User: What chemical problem does this site on the EssD-like domain-containing protein (type VII secretion system, Sphingomonadaceae) pose for an 86-residue minibinder?

Target: MRRNGYTFDLDAIGRTKDVQGTINRGNPNARARREQSRAGLPDRRPTDDGGHFIAVRFNGPAEDFNHFAQDANFNRGAYRTIEDRWDKAEKAGKRVDVRIMAFYLGQSKRPSQIVVSYEVNGILYRRSFPNERQEKPNAKR

Starting binder: MKFKSFKSKKSKKILKKLKKKFEKKLKKQLKKNGGDIEKAFDAVHILLQKLQKDLGDSDDDDESDVFFDIFVYLHDLKNKYEKKSR

Structure prediction before any mutation:
Amino acid sequence: MRRNGYTFDLDAIGRTKDVQGTINRGNPNARARREQSRAGLPDRRPTDDGGHFIAVRFNGPAEDFNHFAQDANFNRGAYRTIEDRWDKAEKAGKRVDVRIMAFYLGQSKRPSQIVVSYEVNGILYRRSFPNERQEKPNAKR
Amino acid sequence: MKFKSFKSKKSKKILKKLKKKFEKKLKKQLKKNGGDIEKAFDAVHILLQKLQKDLGDSDDDDESDVFFDIFVYLHDLKNKYEKKSR
């Protein structure tokens, strides 16, 4: 389904698995508090944020399929950092194309992994995040 | 100036090796679960997440690209299996 310039692909049980579009500011919505609070139920954790696949500042739609139960550290840290890059680039007149994929285990309404790519100035950025607290790397082998 | 999308020779080798390993694991899981697509892909997903956590969250763009590519590969492969299972 398509809303506000973004395409949302849902699985057979109504979970959002793929989001694609060009970052835009369109007609900004108010935050959808009900949809945020209900995101990922019953599999939502008490400490999760009602995260957005596409943030409100990017004209993210208010409907439930644009929301997911998101680890609060991930939402406020690594995911926010990427969104701030999109914001800066778009404000500078650059085209920002994004793709966000969500992966689930079993029948859970809470994504297990979030995978993001975006293109700015012909450069493709690719990131893959567990939907968990993001920690600094430990010693590597 | 470096381009972040540039893949090194090392990351391509790692990606090829991981794809082969996870294809093997997926085939085993499909046989083990009687062709149950959901259970087989769940098992592979868990193993991939464990591998990513064991290697740590890296600032190395090459390692991040590899896990991105593998998860995308699994996503696309699962979609193919789901279209066939009507």
């Amino acid at each position: 389904m398509r809303r506000n310039g973004y395409t949302f692909d849902l699985d057979a049980i109504g979970r959002t698995k793929d989001v694609q579009g060009t970052i835009n500011r369109g007609n900004p919505n108010a935050r959808a508090r009900r949809e945020q609070s209900r995101a990922g139920l019953p599999d939502r954790r008490p400490t999760d944020d009602g995260g957005h696949f596409i943030a409100v500042r990017f004209n993210g739609p208010a409907e439930d399929f644009n929301h997911f139960a998101q680890d609060a550290n991930f939402n406020r840290g690594a995911y926010r950092t990427i969104e701030d890059r999109w914001d800066k680039a778009e404000k500078a007149g650059k085209r920002v194309d994004v793709r966000i994929m969500a992966f689930y285990l079993g029948q859970s309404k809470r994504p297990s992994q979030i995978v993001v790519s975006y293109e700015v100035n012909g450069i493709l950025y690719r990131r893959s995040f567990p939907n968990e607290r993001q920690e600094k790397p430990n010693a590597k082998r | 100036m470096k381009f972040k999308s540039f893949k090194s020779k090392k990351s391509k080798k790692i990606l090829k090796k991981l794809k082969k390993k996870f294809e093997k694991k997926l085939k085993k899981q499909l046989k083990k679960n009687g062709g149950d697509i959901e259970k087989a892909f769940d098992a592979v997903h868990i193993l991939l997440q464990k591998l990513q956590k064991d290697l740590g969250d890296s600032d190395d763009d090459d390692e991040s690209d590899v896990f991105f590519d593998i998860f995308v590969y699994l996503h696309d492969l699962k979609n193919k299996y789901e279209k066939k299972s009507r």

Advisor: The target's strands and loops mix greasy side chains (Met101, Phe103, Leu105, Val115) with polar ones (Ser112, Gln113) and positive charges (Lys17, Arg126). The binder, mainly through its second and third helices, must cover the former without stranding the others away from water. All structures and outcomes here are computed, not measured, and real binding may differ.

User: After K4V+Q49Y, does the binder bind the target more or less avidly?

Advisor: Far less avidly, the prediction suggests. In helix 2, binder Gln49 hydrogen-bonds to target Ser112 and Gln113. Tyrosine leans on Ser112 and reaches target Glu132 but gives up those bonds, a likely cost. Binder Val4 only grazes target Leu124.

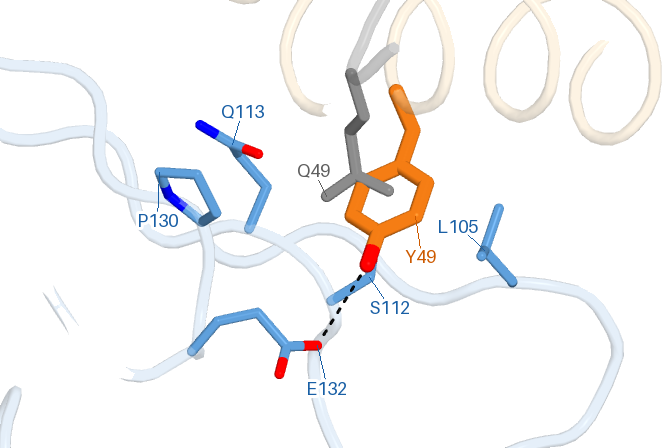
Q49Y near target Ser112, Gln113 and Glu132, with the old side chain gray, the new one orange and target residues blue. Dashes in these pictures mark polar contacts in a single prediction; some don't hold up in repeat predictions, and the text doesn't count them.

User: Help me understand how F3N+L55H affects recognition of the target.

Advisor: Predicted recognition is essentially the same. The binder's loop residue Phe3 rests against target Ile123 and asparagine does not, so that contact seems dispensable. Binder position 55 has no lasting contact either way. The starting design remains the current lead.

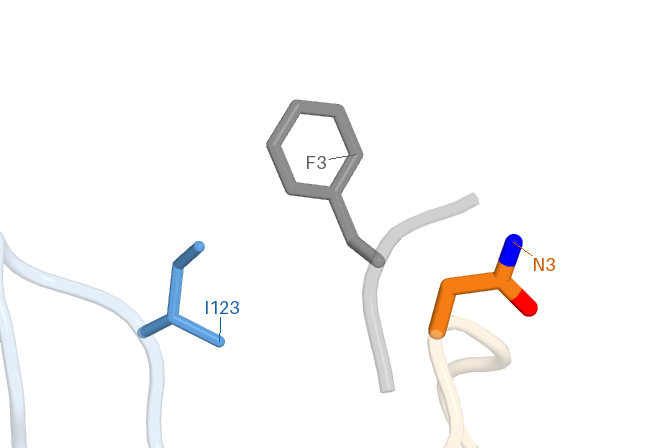
F3N beside target Ile123.

User: For D42Q+Q49D, which way does binding move?

Advisor: Sharply downward, as modelled. In helix 2, binder Asp42 normally touches target Leu105 and hydrogen-bonds to the Gly106 backbone. With Gln49 also replaced, no reliable pose emerges, so the new contacts cannot be read.

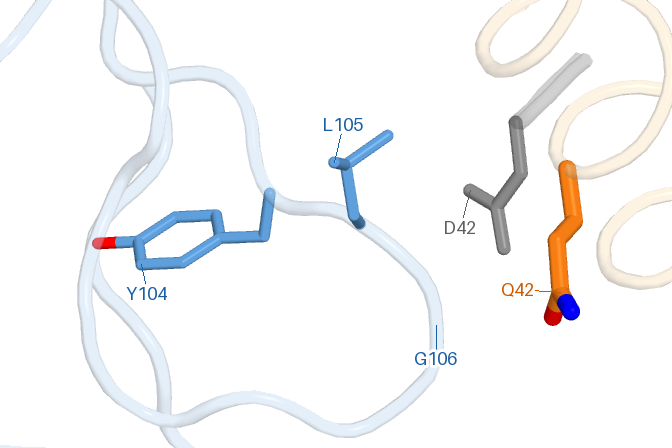
D42Q with target Tyr104, Leu105 and Gly106.

User: Would the binder bind better or worse after D61L+F68H?

Advisor: Better, by prediction, and this becomes the current lead. In helix 3, binder Phe68 lies across target Met101, Val115, Val116, Ser117 and Arg126. Histidine keeps Val115 and Arg126, adds Arg127 and hydrogen-bonds to Ser117; a smaller, polar ring may suit this partly polar patch. Binder loop position 61 trades a glancing contact with target Arg127 for one with Arg141. Neither mutation can take sole credit.

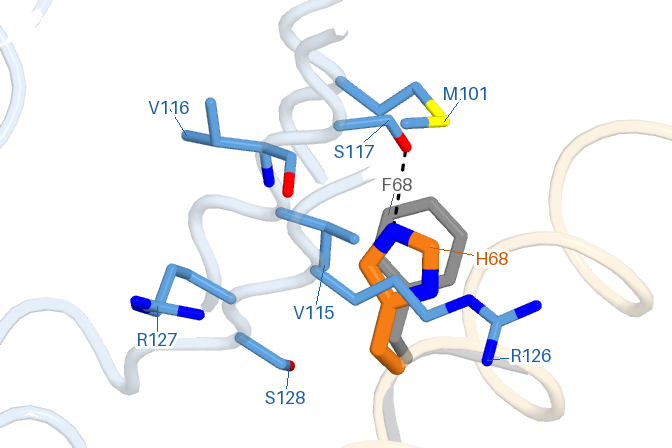
F68H among target Met101, Val115, Ser117, Arg126 and Arg127.

User: With K4L+D60S, is binding tightened or loosened?

Advisor: Seemingly neither, in the model. Both binder positions lie in loops and make no persistent target contact before or after. The current lead stands.

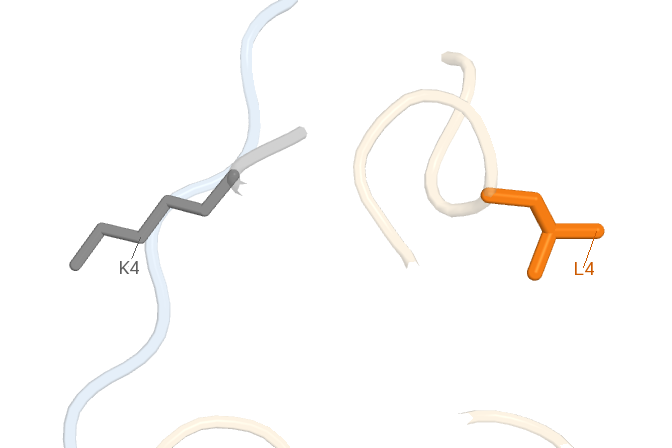
K4L, with the old binder overlaid on the new pose and no target residue near enough to draw.

User: Does D65R+D69E make binding more or less avid?

Advisor: Less avid, it is predicted. In helix 3, binder Asp65 and Asp69 form salt bridges with target Arg126. Glu69 preserves its bridge, but Arg65 puts positive charge beside positive charge, the likelier problem. The pose shifts, and binder His68 loses its bond to target Ser117.

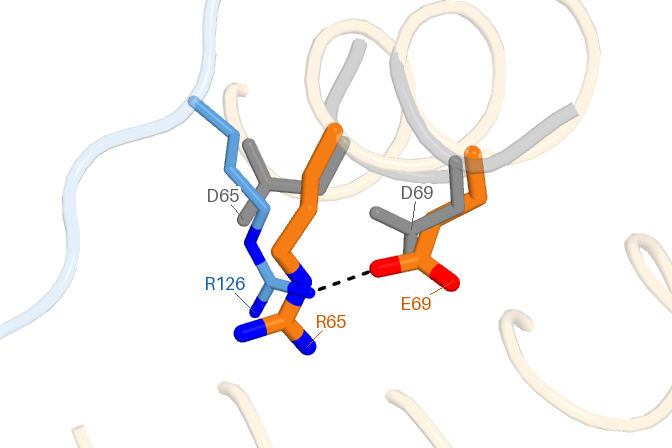
D65R+D69E beside target Arg126.

User: What does D42F+N79S do to recognition?

Advisor: Predicted recognition suffers greatly. Binder Phe42 still meets target Leu105 but cannot hydrogen-bond to the Gly106 backbone. In helix 3, binder Asn79 hydrogen-bonds to target Lys17, which the shorter serine merely brushes. Either loss could contribute.

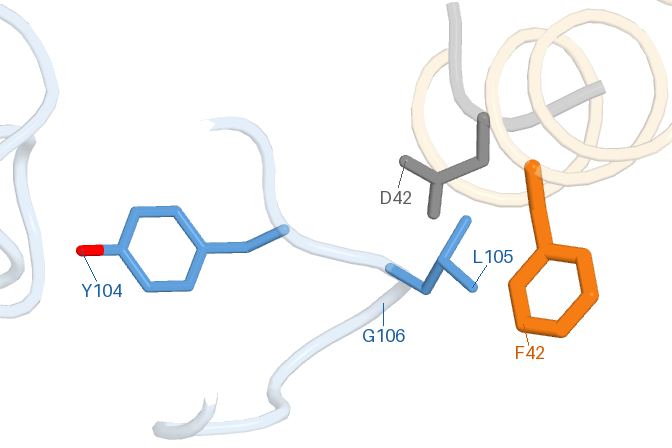
D42F with target Tyr104, Leu105 and Gly106.

User: In which direction does L74Y+N79E take binding?

Advisor: Upward: computed binding improves, making this the current lead. Binder Leu74, in helix 3, has no steady contact, whereas tyrosine reaches target Phe103. Binder Glu79 turns the hydrogen bond with target Lys17 into a salt bridge. Aromatic packing and charge pairing may both help. Elsewhere, binder Ser64 and Asp65 engage target Arg127, while binder His68 loses its bond to target Ser117, which thus seems optional.

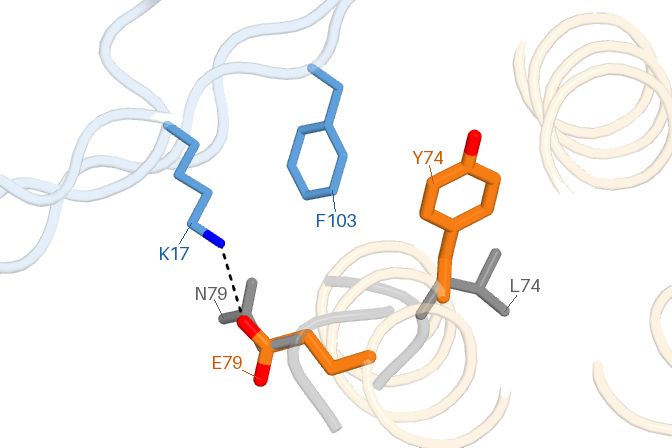
L74Y+N79E with target Phe103 and Lys17.

User: Is binding better or worse after F3K+Q49L?

Advisor: Worse, the model suggests. Binder Leu49 sits against target Gln113, but its hydrocarbon side chain cannot reproduce glutamine's hydrogen bonds there or to Ser112. Binder Lys3 gives up only a faint contact with target Ile123, so position 49 is the stronger suspect.

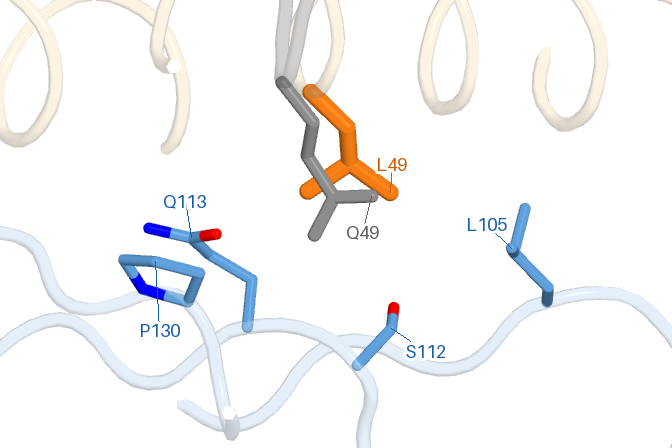
Q49L near target Ser112 and Gln113.

User: Does F71M+H75K tighten or loosen binding?

Advisor: Neither is expected, so the current lead stays. In helix 3, binder Met71 keeps phenylalanine's contacts with target Phe103 and Val115 but loses Gln113. Binder Lys75 keeps Phe103, leaves Met101 and approaches the target's like-charged Arg99, while the Lys17 salt bridge disappears. The contacts do not explain why this costs so little.

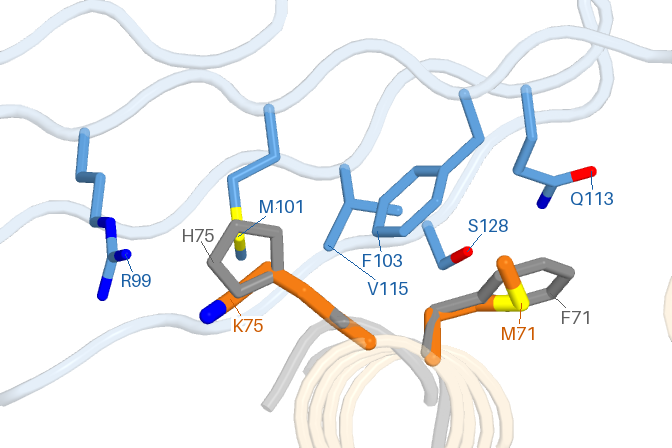
F71M+H75K with target Arg99, Met101, Phe103, Gln113 and Val115.

User: After D42L+E63Q, is binding more or less avid?

Advisor: Much less avid, by prediction. Binder Leu42, like phenylalanine, touches target Leu105 without bonding to Gly106. Binder His45 also loses its bond to target Ser112, and binder Ile46 leaves Leu105. With binder position 63 out of steady contact, I infer that Asp42 helps seat helix 2.

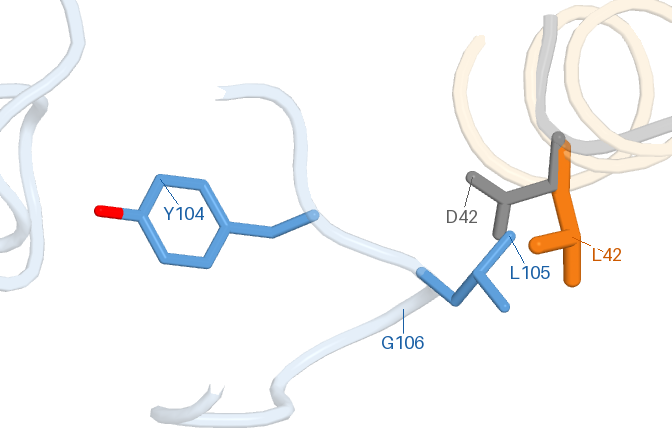
D42L with target Tyr104, Leu105 and Gly106.

User: How does F3L+Q49D affect recognition?

Advisor: It suffers in the model. Binder Asp49 only skims target Leu105, Ser112 and Gln113. Aspartate is shorter than glutamine and lacks its amide donor, so polarity alone appears insufficient. Binder Leu3 drops the marginal contact with target Ile123.

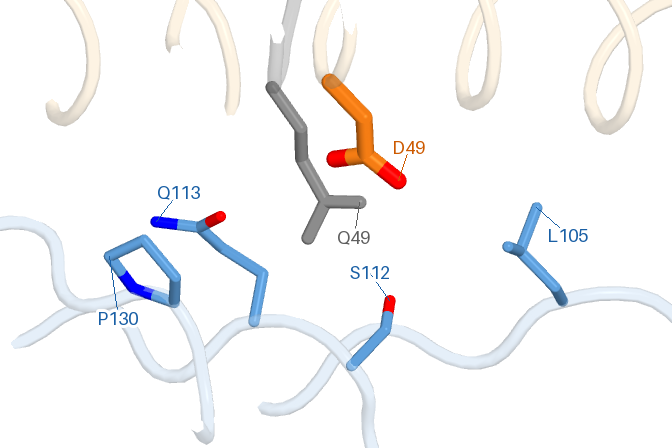
Q49D near target Leu105, Ser112 and Gln113.

User: For F67M+F71Y, what is the direction of any change?

Advisor: Downward: predicted binding deteriorates. Binder Tyr71 meets target Phe103, Gln113 and Val115 just as phenylalanine does, and binder position 67 still grazes target Ser128. The contacts offer no explanation, though burying a hydroxyl could be costly.

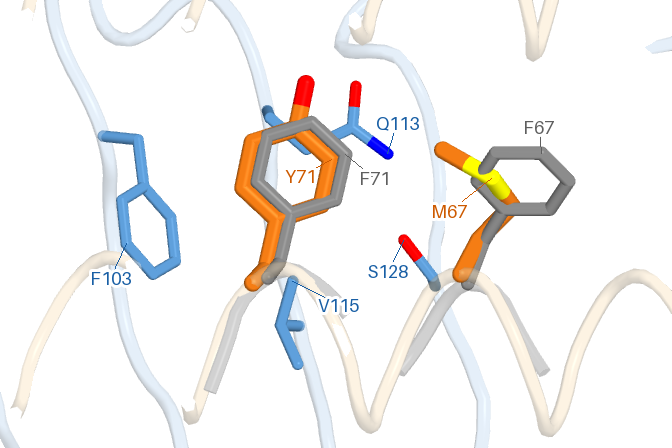
F67M+F71Y with target Phe103, Gln113, Val115 and Ser128.

User: Would Q49L+L61E bind better or worse?

Advisor: Far worse, according to the prediction. Binder Leu49 again forfeits the hydrogen bonds to target Ser112 and Gln113. The drop exceeds that with F3K+Q49L, hinting that binder position 61 matters too, although neither leucine nor glutamate there steadily touches the target.

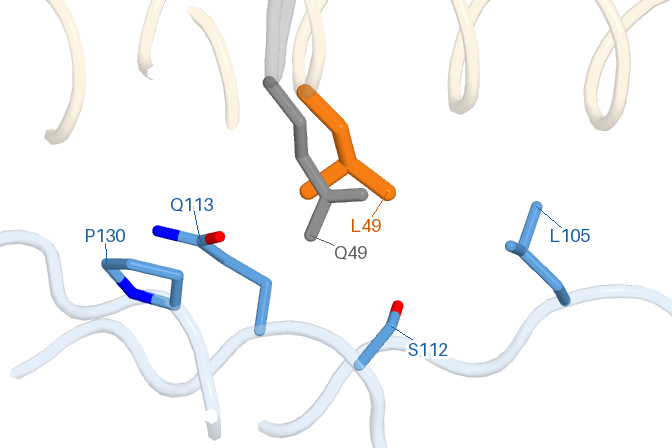
Q49L beside target Leu105, Ser112, Gln113 and Pro130.

User: With F3M+K7Q, is binding tighter or looser?

Advisor: Apparently neither, as computed. The binder's loop residue Lys7 lies against the like-charged target Arg126; glutamine removes both the contact and the repulsion, perhaps an even trade. Binder Met3 loses the faint contact with target Ile123. The current lead is retained.

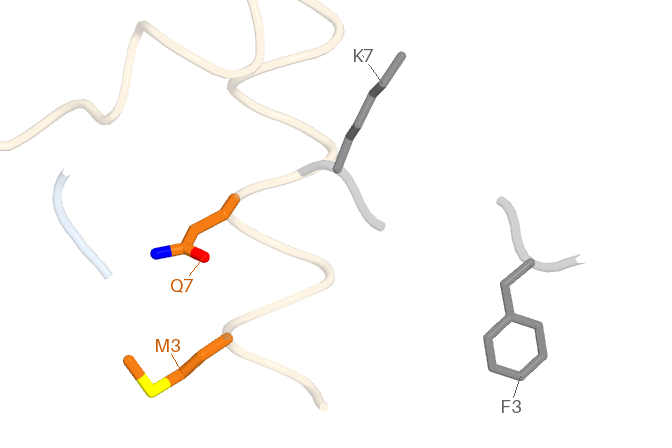
F3M+K7Q, with the old binder overlaid on the new pose and no target residue within drawing range.

User: Does the binder hold on more or less avidly after S5I+Q52S?

Advisor: Far less avidly, the model indicates. In helix 2, binder Gln52 hydrogen-bonds to target Gln113 and the Ser128 backbone, a gap serine is probably too short to span. The pose shifts, and binder Asp65 loses its bridge to target Arg127. Binder Ile5 picks up only light contact with target Leu124 and Arg126.

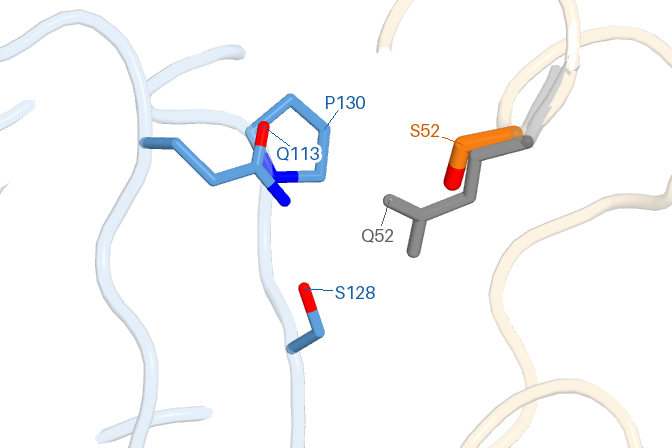
Q52S with target Gln113, Ser128 and Pro130.

User: What happens to recognition with L61Q+F71M?

Advisor: It is predicted to suffer. Binder Gln61 gains contact with target Arg141, and binder Met71 keeps phenylalanine's partners, but binder Gln49 loses its bonds to target Ser112. F71M is tolerated alongside H75K, so suspicion falls on L61Q or the combination.

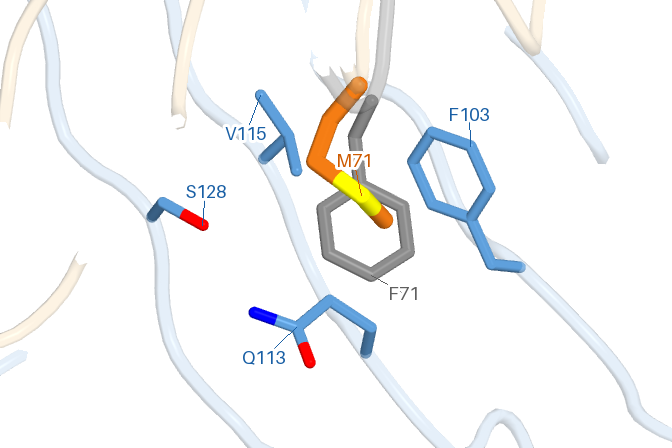
F71M with target Phe103, Gln113 and Val115.

User: Which way does binding go with H45E+E79V?

Advisor: Downward, in the prediction. In helix 2, binder Glu45 retains histidine's contact with target Leu105 and its bond to Ser112, but leaves Phe103. Binder Val79 cannot form the salt bridge with target Lys17. Lost ring packing and lost charge pairing are both plausible causes.

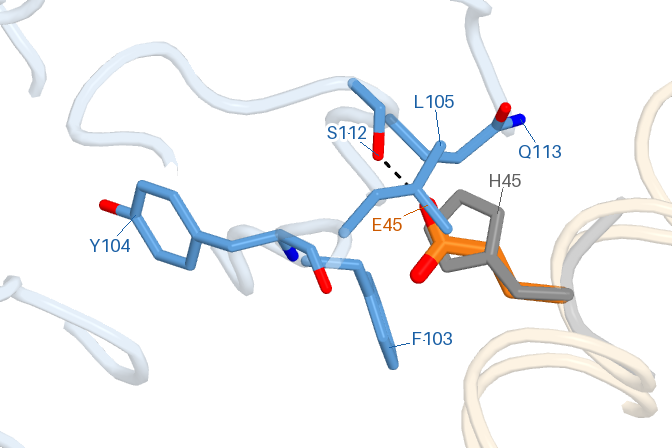
H45E with target Phe103, Leu105 and Ser112.

User: Would F67Y+E79S bind better or worse?

Advisor: Worse, as modelled. Binder Ser79 offers target Lys17 a neutral hydrogen bond in place of a salt bridge. Binder Tyr67 no longer brushes target Ser128, and nearby binder Ser64 disengages from Arg127 and Ser128. This step cannot separate the two mutations' effects.

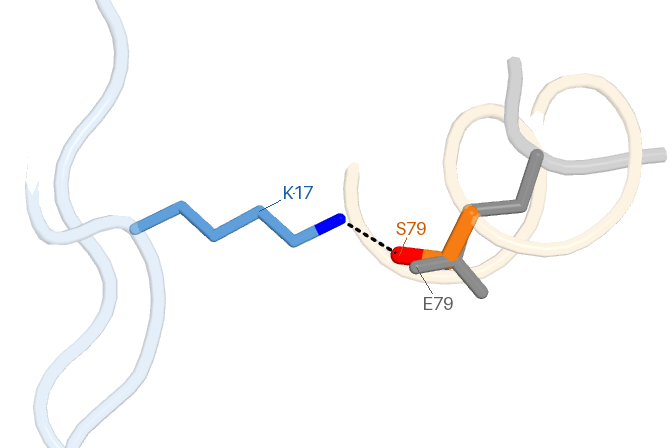
E79S beside target Lys17.

User: Which design comes out best, and what does this target want?

Advisor: The current lead, carrying D61L+F68H+L74Y+N79E, has a confidently modelled interface and is predicted to bind far better than the start.

Final binder: MKFKSFKSKKSKKILKKLKKKFEKKLKKQLKKNGGDIEKAFDAVHILLQKLQKDLGDSDDLDESDVFHDIFVYYHDLKEKYEKKSR

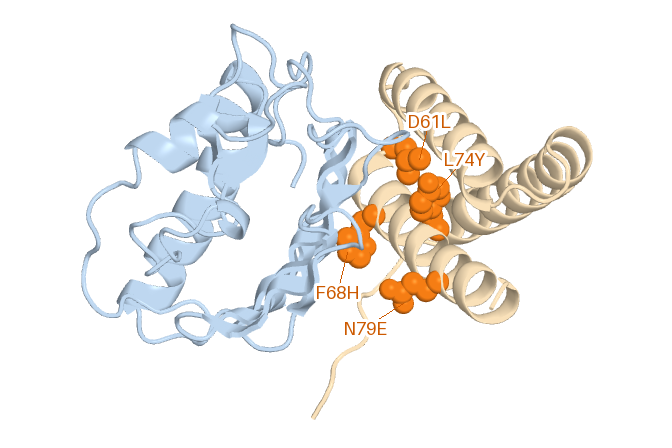
The whole final complex, target pale blue and binder pale orange, with side chains that differ from the start as orange spheres.

On binder helix 2, the predictions favor precise hydrogen bonding: Asp42 to the target's Gly106 backbone, Gln49 to target Ser112 and Gln113, and Gln52 to target Gln113 and Ser128. Every variant replacing one of these fares worse, although always with a second mutation present.

Around target Phe103 and Val115, they favor rings: binder His45, Phe71 and Tyr74, with His68 on the more polar side. For target Arg126, Arg127 and Lys17, they favor acidic side chains at binder positions 65, 69 and 79. Binder Leu61 is worth keeping, though its contacts do not show why, while binder positions 3, 4, 7, 55 and 60 look tolerant.

They argue against greasy or aromatic replacements at binder positions 42 and 49, shortening either glutamine, and placing a positive charge at binder position 65, next to target Arg126.